A nanobody against a Verrucomicrobiota 3D domain-containing protein

The starting design was a 119-residue nanobody that lay across several strands and adjoining loops of its target, a 3D domain-containing protein from Verrucomicrobiota. All structures and effects described here came from computed predictions of the interface, not from measurement.

Target sequence: MKLRVARLVTCATLSILFVGCAGRSLPEYEDPLPRSQFMVVRTTAYTHTESDHRPYRNSSAAGTTLDSGPVRSAAADWARWPAGTIFLILATGRLYQVDDYGWALSGRNTIDLYCPSSAEMNDWGVRRVTIQILKWGDPWKSYRILRPRREYAHVRRMLDEIHNFY

Starting nanobody, numbered sequentially rather than by an antibody scheme: QVQLQESGGGLVQAGGSLRLSCAASGSTFSILLMGWYRQAPGKLRELVAAITNKGFAYYADSVKGRFTISRDNAKNTVYLQMNSLKAEDTAVYYCNAVVTPGDQTRDYWGQGTQVTVSS

This is the structural model for those sequences.
Amino acid sequence: MKLRVARLVTCATLSILFVGCAGRSLPEYEDPLPRSQFMVVRTTAYTHTESDHRPYRNSSAAGTTLDSGPVRSAAADWARWPAGTIFLILATGRLYQVDDYGWALSGRNTIDLYCPSSAEMNDWGVRRVTIQILKWGDPWKSYRILRPRREYAHVRRMLDEIHNFY
Amino acid sequence: QVQLQESGGGLVQAGGSLRLSCAASGSTFSILLMGWYRQAPGKLRELVAAITNKGFAYYADSVKGRFTISRDNAKNTVYLQMNSLKAEDTAVYYCNAVVTPGDQTRDYWGQGTQVTVSS
């Protein structure tokens, strides 16, 4: 099972379109939020549970180096928040960099936040927060990273959105 | 109303150093983040460095290892130590402060200070 803890939480959310969790249908598409310096976004949390399974495919996917330093990792739909996007969560004062993506995030206005421990992750849960964008990532760098993986439906959705939005 | 006063800009030879300061006054809200942006002629304003009230710092790749951001929370002052300056660092540097949400205004900008690096 490669589901993140955040997807297990969202899988428990009632949805008319999904009866049970057996299918690999793409998540229900949400219209993108208007681009703004300040945005209210739905957030979930994730962590690694083993030392050899770090949530920072950010080193390989986006080319960033640290997922638990002064700027934490985040996963999102890269058409909505391109890889390299830097944001501040106003309620916590924490800095994040978008450096990963996932199936459950494609077509959604959800940002999945790295937490260094299971306790912090479980305490976070699912909540809406105001973020400030400090720097937008490069959508065409994101496109180039995603394009080799276009056989996956969630990647194709992001590629199509990037092509149409930018 | 938060007011930001930058200082420390000027003319310096390549390889030299400058230290920028930005003091915030008039805030009744906590200042969550202070940072520096820069804008060279004909270019878009870009984020250089930012630091939260807890000391978490971000640096643009173009300045990592050369610039250091620091903050004195008691004085509501942010500093940018700029070492090993290059001609490409020539720009107007703007201080920015992000305050705790309360009213509609959520961030504030300084007037800018010129940094010129000569060869």
């Amino acid at each position: 099972m490669k589901l993140r803890v955040a997807r297990l939480v969202t899988c428990a959310t009632l949805s008319i379109l999904f009866v049970g969790c057996a299918g690999r249908s793409l998540p229900e598409y949400e219209d993108p939020l208007p681009r703004s310096q300040f945005m209210v976004v739905r957030t979930t949390a994730y962590t690694h549970t083993e030392s050899d399974h770090r949530p920072y495919r950010n080193s390989s996917a986006a080319g960033t180096t640290l997922d638990s330093g002064p700027v934490r990792s985040a996963a999102a739909d890269w058409a909505r928040w391109p890889a390299g996007t830097i944001f501040l969560i106003l309620a916590t004062g924490r800095l994040y960099q978008v450096d990963d993506y996932g199936w459950a995030l494609s077509g959604r206005n959800t940002i999945d936040l790295y937490c260094p421990s299971s306790a912090e992750m479980n305490d976070w849960g699912v909540r809406r927060v105001t973020i400030q964008i400090l720097k937008w990532g490069d959508p065409w760098k994101s496109y180039r990273i995603l394009r080799p993986r276009r056989e996956y439906a969630h990647v194709r959705r992001m590629l199509d959105e990037i092509h149409n939005f930018y | 109303q938060v007011q930001l006063q930058e200082s420390g800009g000027g003319l310096v030879q390549a390889g030299g150093s400058l230290r920028l300061s930005c003091a915030a006054s008039g805030s009744t809200f906590s200042i969550l983040l202070m940072g520096w942006y820069r804008q060279a002629p004909g270019k878009l304003r870009e984020l250089v460095a930012a630091i939260t009230n807890k000391g978490f710092a971000y640096y643009a790749d173009s300045v990592k290892g050369r610039f250091t951001i620091s903050r004195d929370n008691a004085k509501n002052t942010v500093y940018l130590q700029m070492n090993s300056l290059k001609a490409e660092d020539t720009a107007v540097y703007y201080c920015n402060a992000v305050v705790t949400p309360g009213d509609q205004t959520r961030d504030y900008w300084g007037q800018g200070t010129q940094v010129t690096v000569s060869s």

In the binder's CDR1, Leu32 rested on target Leu90 and Leu33 on target Leu88. In CDR2, Thr52 met target Leu95, Phe56 lay against target Pro70 and Arg94, and Tyr58 covered target Val71 and Ile86. CDR3 placed Val98 on target Leu88 and Gln132, Pro101 on target Leu90, and Arg106 and Asp107 on target Phe38, with Asp107 also hydrogen bonding to target Gln37 and Gln132. Framework Leu47 reached target Leu134 and Lys135.

The first variant, F56H+T105P, came out ahead in the prediction. In CDR2, the smaller His56 kept target Pro70 but let go of Arg94. In CDR3, Thr105 had made no steady contact, whereas Pro105 settled against target Phe38 and Leu90, a natural place for a compact nonpolar ring. Binder Leu32 gained target Leu88 and binder Thr100 gained target Leu90, while binder Val98 lost target Leu88 and binder Asp107 its bond to target Gln132. The proline offered the easier explanation, but neither substitution was tested alone. Both entered the parent sequence.

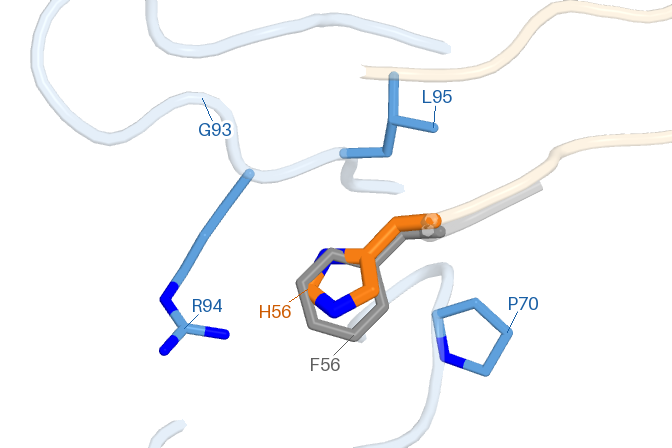
F56H beside target Pro70, Gly93, Arg94 and Leu95, with the old side chain gray, the new one orange and target residues blue. The close-ups each come from a single predicted structure, whose polar contacts are dashed; a bond that most other predictions lack is treated as absent in the text.

L33K+V98I was strongly disfavored by the calculation. Binder Leu33 had sat against target Leu88 and Leu134, and binder Val98 against target Gln132, but the variant could not be placed reliably. Burying a lysine's charge between two leucines would be costly, although without a pose that remained an inference.

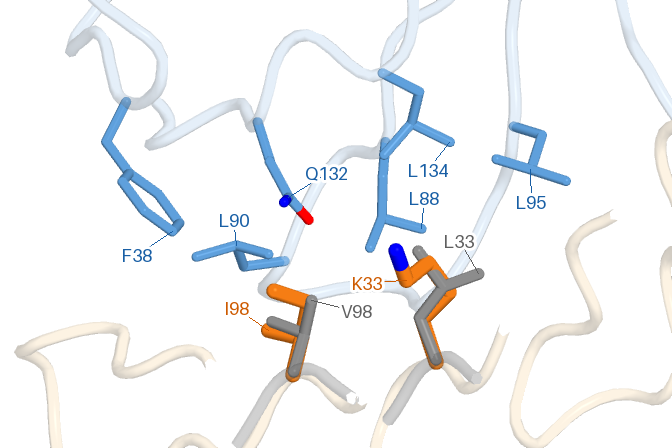
L33K+V98I with target Phe38, Leu88, Gln132 and Leu134.

With L32A+Y58G, the modelled interaction got much weaker, and no dependable arrangement emerged. The substitutions removed most of the binder leucine that had covered target Leu88 and Leu90, and the whole aromatic side chain over target Val71 and Ile86. Either loss of nonpolar surface could have been responsible.

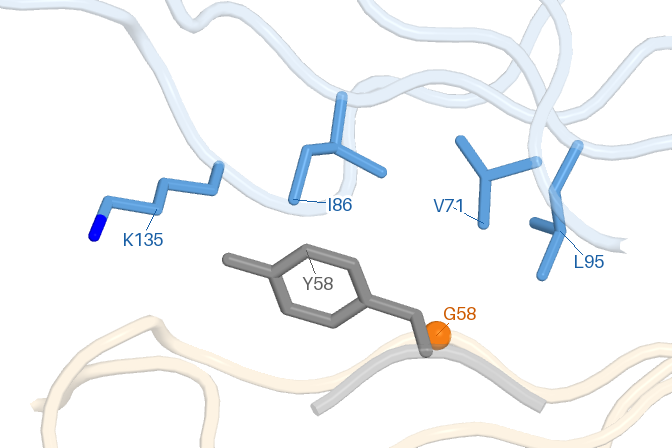
Y58G with target Val71, Ile86, Leu95 and Lys135.

H56L+A57G, in CDR2, came out far behind in the prediction. His56 had rested on target Pro70, whereas Leu56 only grazed it and the nearby strand. Binder position 57 was marginal before and after. Glycine may have loosened the loop, but the modest contact changes did not fully explain so large a drop.

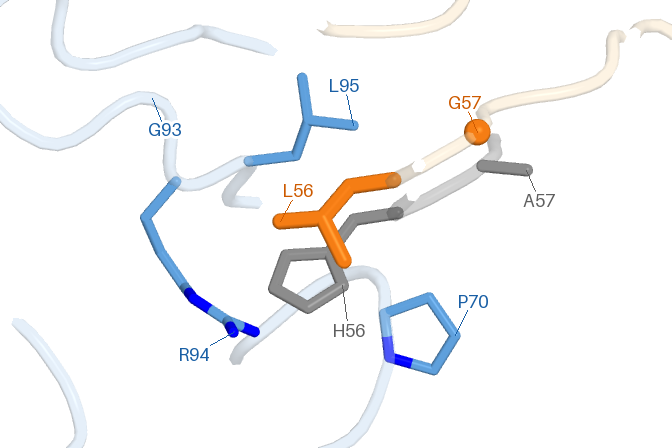
H56L+A57G near target Pro70, Gly93, Arg94 and Leu95.

The CDR1 pair L32I+L33N was predicted to be harmless, though no improvement. Ile32 retained target Leu90 but not Leu88, and Asn33 stayed on target Leu88 while trading Leu134 for a hydrogen bond to Gln132. Binder Thr52 gained target Leu88 and Gly93, including a bond to the glycine's backbone, and binder Thr100 left target Leu90. The new contacts perhaps balanced the lost packing. The parent sequence stayed as it was.

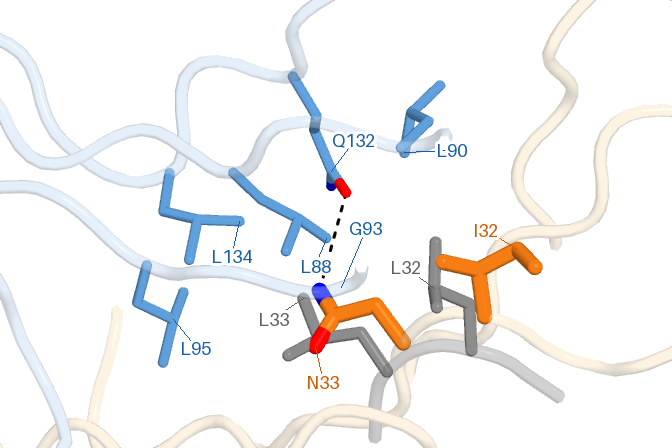
L32I+L33N with target Leu88, Leu90, Gln132 and Leu134.

For A57I+V98I, the predicted effect was roughly neutral, and neither substitution was kept. Ile57 merely brushed target Val71, while Ile98 added target Leu88 to its Gln132 contact. Binder Leu33 shifted from target Leu134 to Leu95. Since Ile98 was tolerated here, lysine became the likelier problem in L33K+V98I.

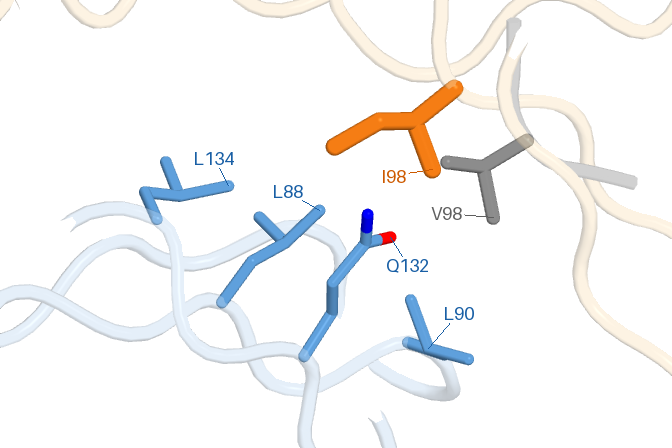
V98I among target Leu88, Leu90, Gln132 and Leu134.

T52D+Y58L was predicted to be very harmful, leaving no trustworthy pose. Binder Thr52 had lain against target Leu95, an unpromising neighbor for a carboxylate, and leucine could not offer Tyr58's broad ring to target Val71 and Ile86. Both CDR2 changes may have contributed.

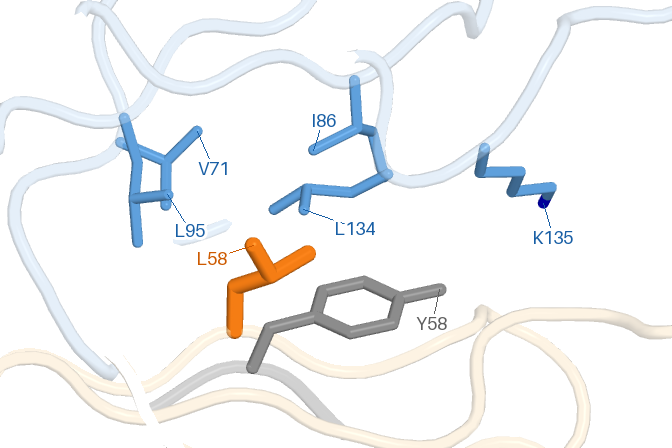
Y58L with target Val71, Ile86, Leu95, Leu134 and Lys135.

The calculation also heavily disfavored L33M+Y58N, for which the binder's position was uncertain. Methionine preserved the nonpolar character that had faced target Leu88 and Leu134, so suspicion fell more on the small polar asparagine replacing the ring over target Val71 and Ile86.

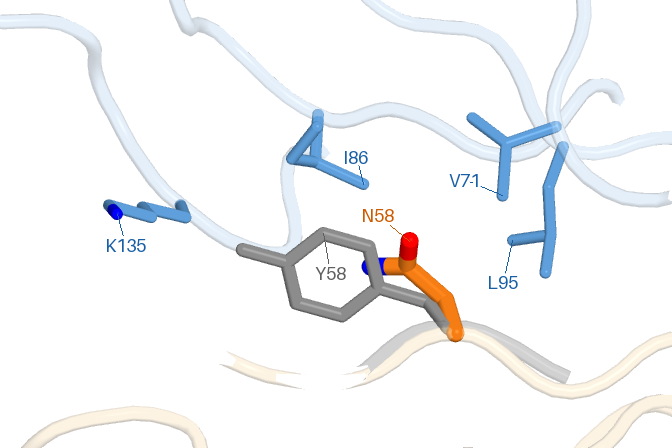
Y58N laid onto the parent's pose, with target Val71, Ile86, Leu95 and Lys135.

Y58L+P105V had a large negative predicted effect, and the new contacts could not be assigned. Both replacements were hydrophobic, so that property alone seemed insufficient. The shape of binder Tyr58 against target Val71 and Ile86, or the rigidity of binder Pro105 against target Phe38 and Leu90, probably mattered too.

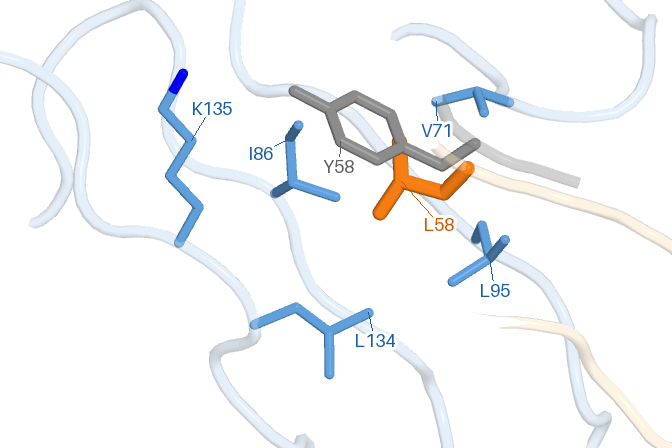
Y58L beside target Val71, Ile86, Leu95, Leu134 and Lys135.

L33G+Y58D made the modelled interaction far weaker, again without a settled pose. Glycine removed the side chain facing target Leu88 and Leu134, and aspartate put a charge where tyrosine had met target Val71 and Ile86. Two hydrophobic patches presumably lost their partners at once.

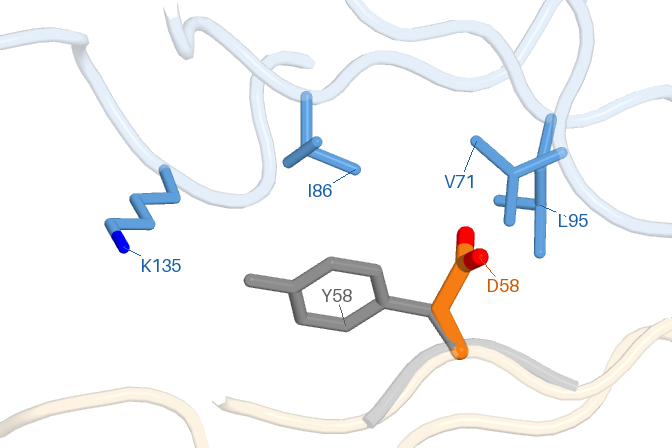
Y58D superimposed on the parent's pose, with target Val71, Ile86, Leu95 and Lys135.

L33F+T100K fell far behind in the prediction. Phe33 still reached target Leu88 and Leu134, but its CDR1 neighbor Leu32 lost target Leu88. In CDR3, Lys100 gave up the threonine's contact with target Leu90 and found no lasting replacement. Crowding by the ring and a charge beside a nonpolar patch were both plausible causes.

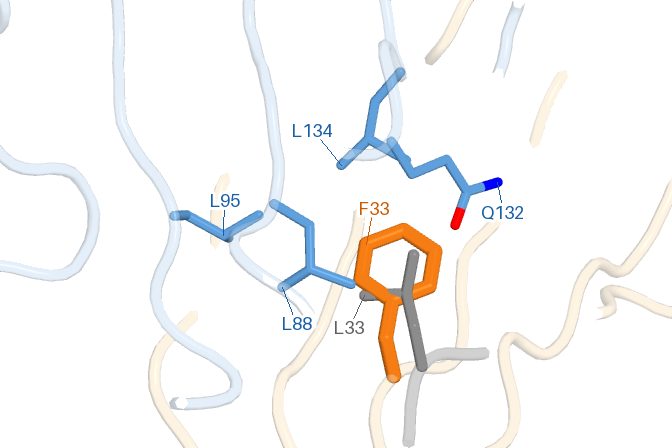
L33F with target Leu88, Leu95, Gln132 and Leu134.

The predicted effect of A50V+D107N was negative. Binder position 50, in CDR2, remained only loosely in touch with the target, while position 107 switched its hydrogen bond from target Gln37 to Gln132. A neutral amide bonded elsewhere may have been a poor exchange for the carboxylate, although a cost from valine could not be excluded.

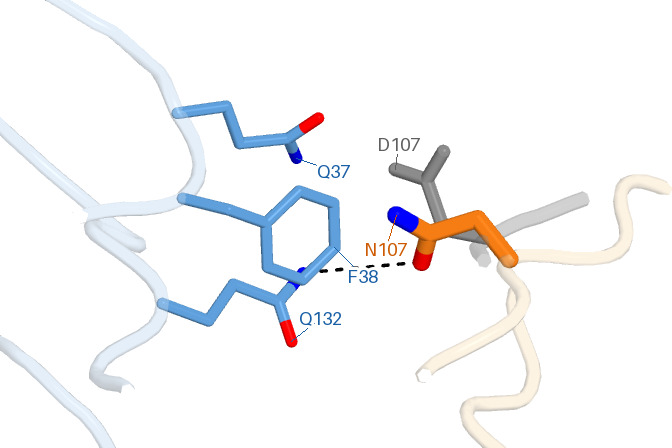
D107N with target Gln37, Phe38 and Gln132.

L33F+D107T was sharply disfavored by the calculation and gave no reliable complex. It put a bulkier residue where binder Leu33 had met target Leu88 and Leu134, and removed the carboxylate bonded to target Gln37. Both Phe33 variants had now fared badly, suggesting a size limit, but each carried a second substitution.

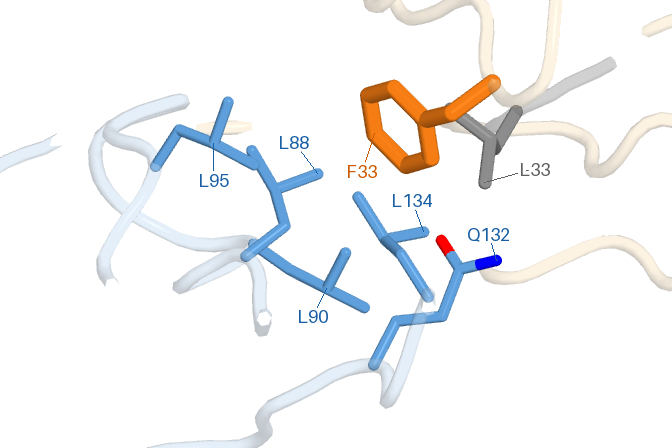
L33F among target Leu88, Leu90, Leu95, Gln132 and Leu134.

With L32V+P105F, the modelled interaction became much weaker. The shorter Val32 only skimmed target Leu88 and Leu90, while Phe105 covered target Phe38 and Leu90 and extended to Thr130. That wider reach did not rescue the variant, perhaps because CDR1 packing had thinned or CDR3 had lost the proline's backbone restraint.

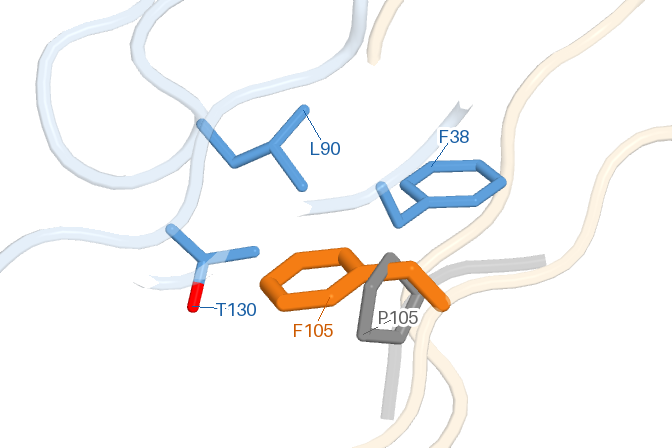
P105F with target Phe38, Leu90 and Thr130.

L32N+K54I was predicted to be helpful, and both substitutions joined the parent sequence. Asn32 gave up target Leu88 but stayed against Leu90 and hydrogen bonded to its backbone, which a leucine side chain cannot do. In CDR2, Lys54 had scarcely reached target Thr92, whereas Ile54 lay on target Gly93, where the lack of a side chain leaves the strand accessible. Binder Thr52 gained target Leu88 and Gly93, with a bond to the glycine's backbone, and binder Thr100 left target Leu90. Those same shifts had accompanied the neutral L32I+L33N, so the benefit more likely involved Asn32, Ile54 or both directly.

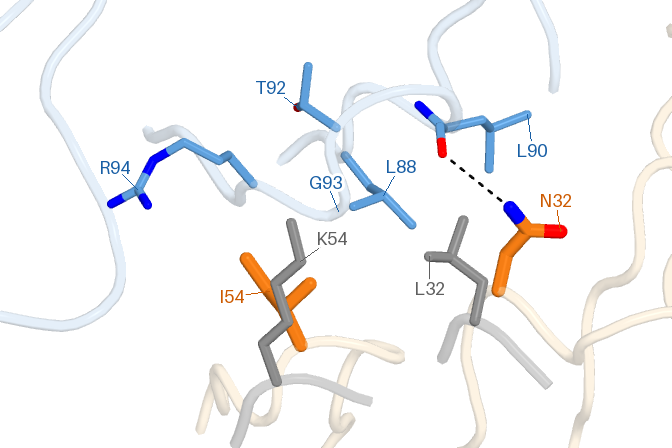
L32N+K54I with target Leu88, Leu90, Thr92, Gly93 and Arg94.

Against this new parent, L33V+A57I came out about level in the prediction and was not carried forward. Val33 held target Leu88 without reaching Leu134, and Ile57 stayed peripheral. As with Asn33, the contact from binder position 33 to target Leu134 appeared dispensable.

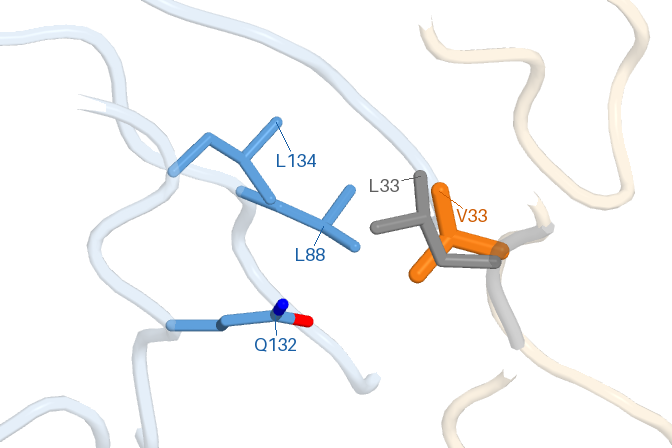
L33V with target Leu88, Gln132 and Leu134.

The CDR3 pair V98G+R106E was predicted to be harmful. Val98 had been seated on target Phe38 and Gln132, but glycine only grazed the latter, and position 106 hardly engaged target Phe38 with either charge. Binder Asn32 lost its bond to the target Leu90 backbone, and binder Pro105 lost the contact it now had with target Thr130. Gains elsewhere, including a bond from binder Tyr37 to the target Leu134 backbone, did not compensate. Removing the valine may have let the interface shift.

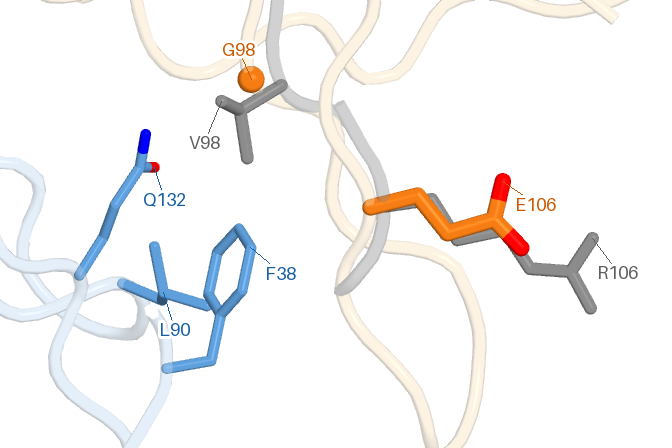
V98G+R106E with target Phe38, Leu90 and Gln132.

T28N+Y58L came out behind in the prediction. Binder position 28, in CDR1, made no steady contact in either form, which pointed toward position 58. Leu58 kept target Ile86 and added Leu134, but binder Leu47 lost its own contact with that leucine. The smaller side chain thus seemed able to occupy the site without matching tyrosine.

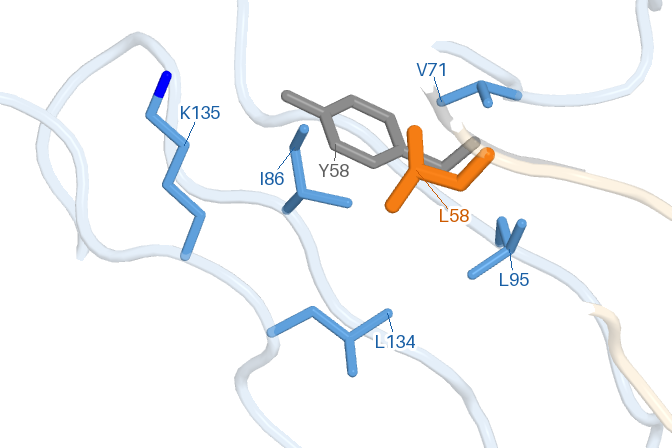
Y58L near target Val71, Ile86, Leu95, Leu134 and Lys135.

The best design overall was L32N+K54I+F56H+T105P, which came out far ahead of the start in the prediction and had a confidently modelled interface.

Final sequence: QVQLQESGGGLVQAGGSLRLSCAASGSTFSINLMGWYRQAPGKLRELVAAITNIGHAYYADSVKGRFTISRDNAKNTVYLQMNSLKAEDTAVYYCNAVVTPGDQPRDYWGQGTQVTVSS

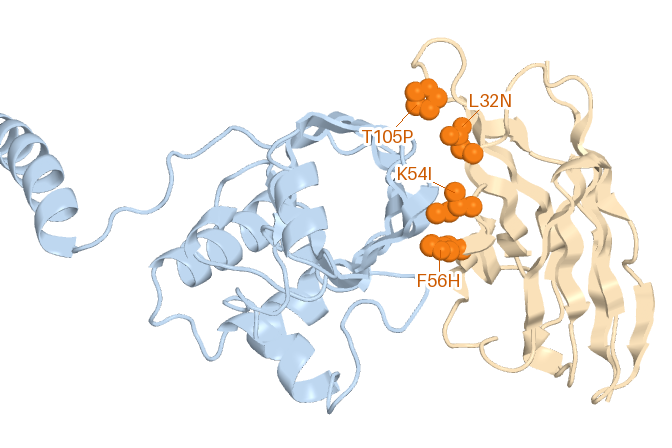
The final complex, with the target pale blue, the binder pale orange and side chains differing from the start as orange spheres.

Taken together, the predictions favored a binder that covered the target's nonpolar surface at Phe38, Ile86, Leu88, Leu90, Leu95 and Leu134 and added a few well-placed hydrogen bonds. Those ran from binder Asn32 and Thr52 to the backbones of target Leu90 and Gly93, respectively, and from binder Asp107 to target Gln37. The preferred packing put binder Tyr58 on target Ile86, Pro105 on target Phe38, Leu90 and Thr130, Ile54 on target Gly93, His56 on target Pro70 and Leu47 on target Leu134. The retained substitutions were supported only as pairs.

The calculation left some freedom, accepting leucine, valine or asparagine at binder position 33, valine or isoleucine at 98, and alanine or isoleucine at 57. Its most consistent warning was against replacing Tyr58, since every variant that did so fell behind. With the caution that all changes came paired, it also argued against lysine or phenylalanine at 33, a charge at 52, cutting packed side chains back to glycine or alanine, and giving up His56, Pro105 or Asp107.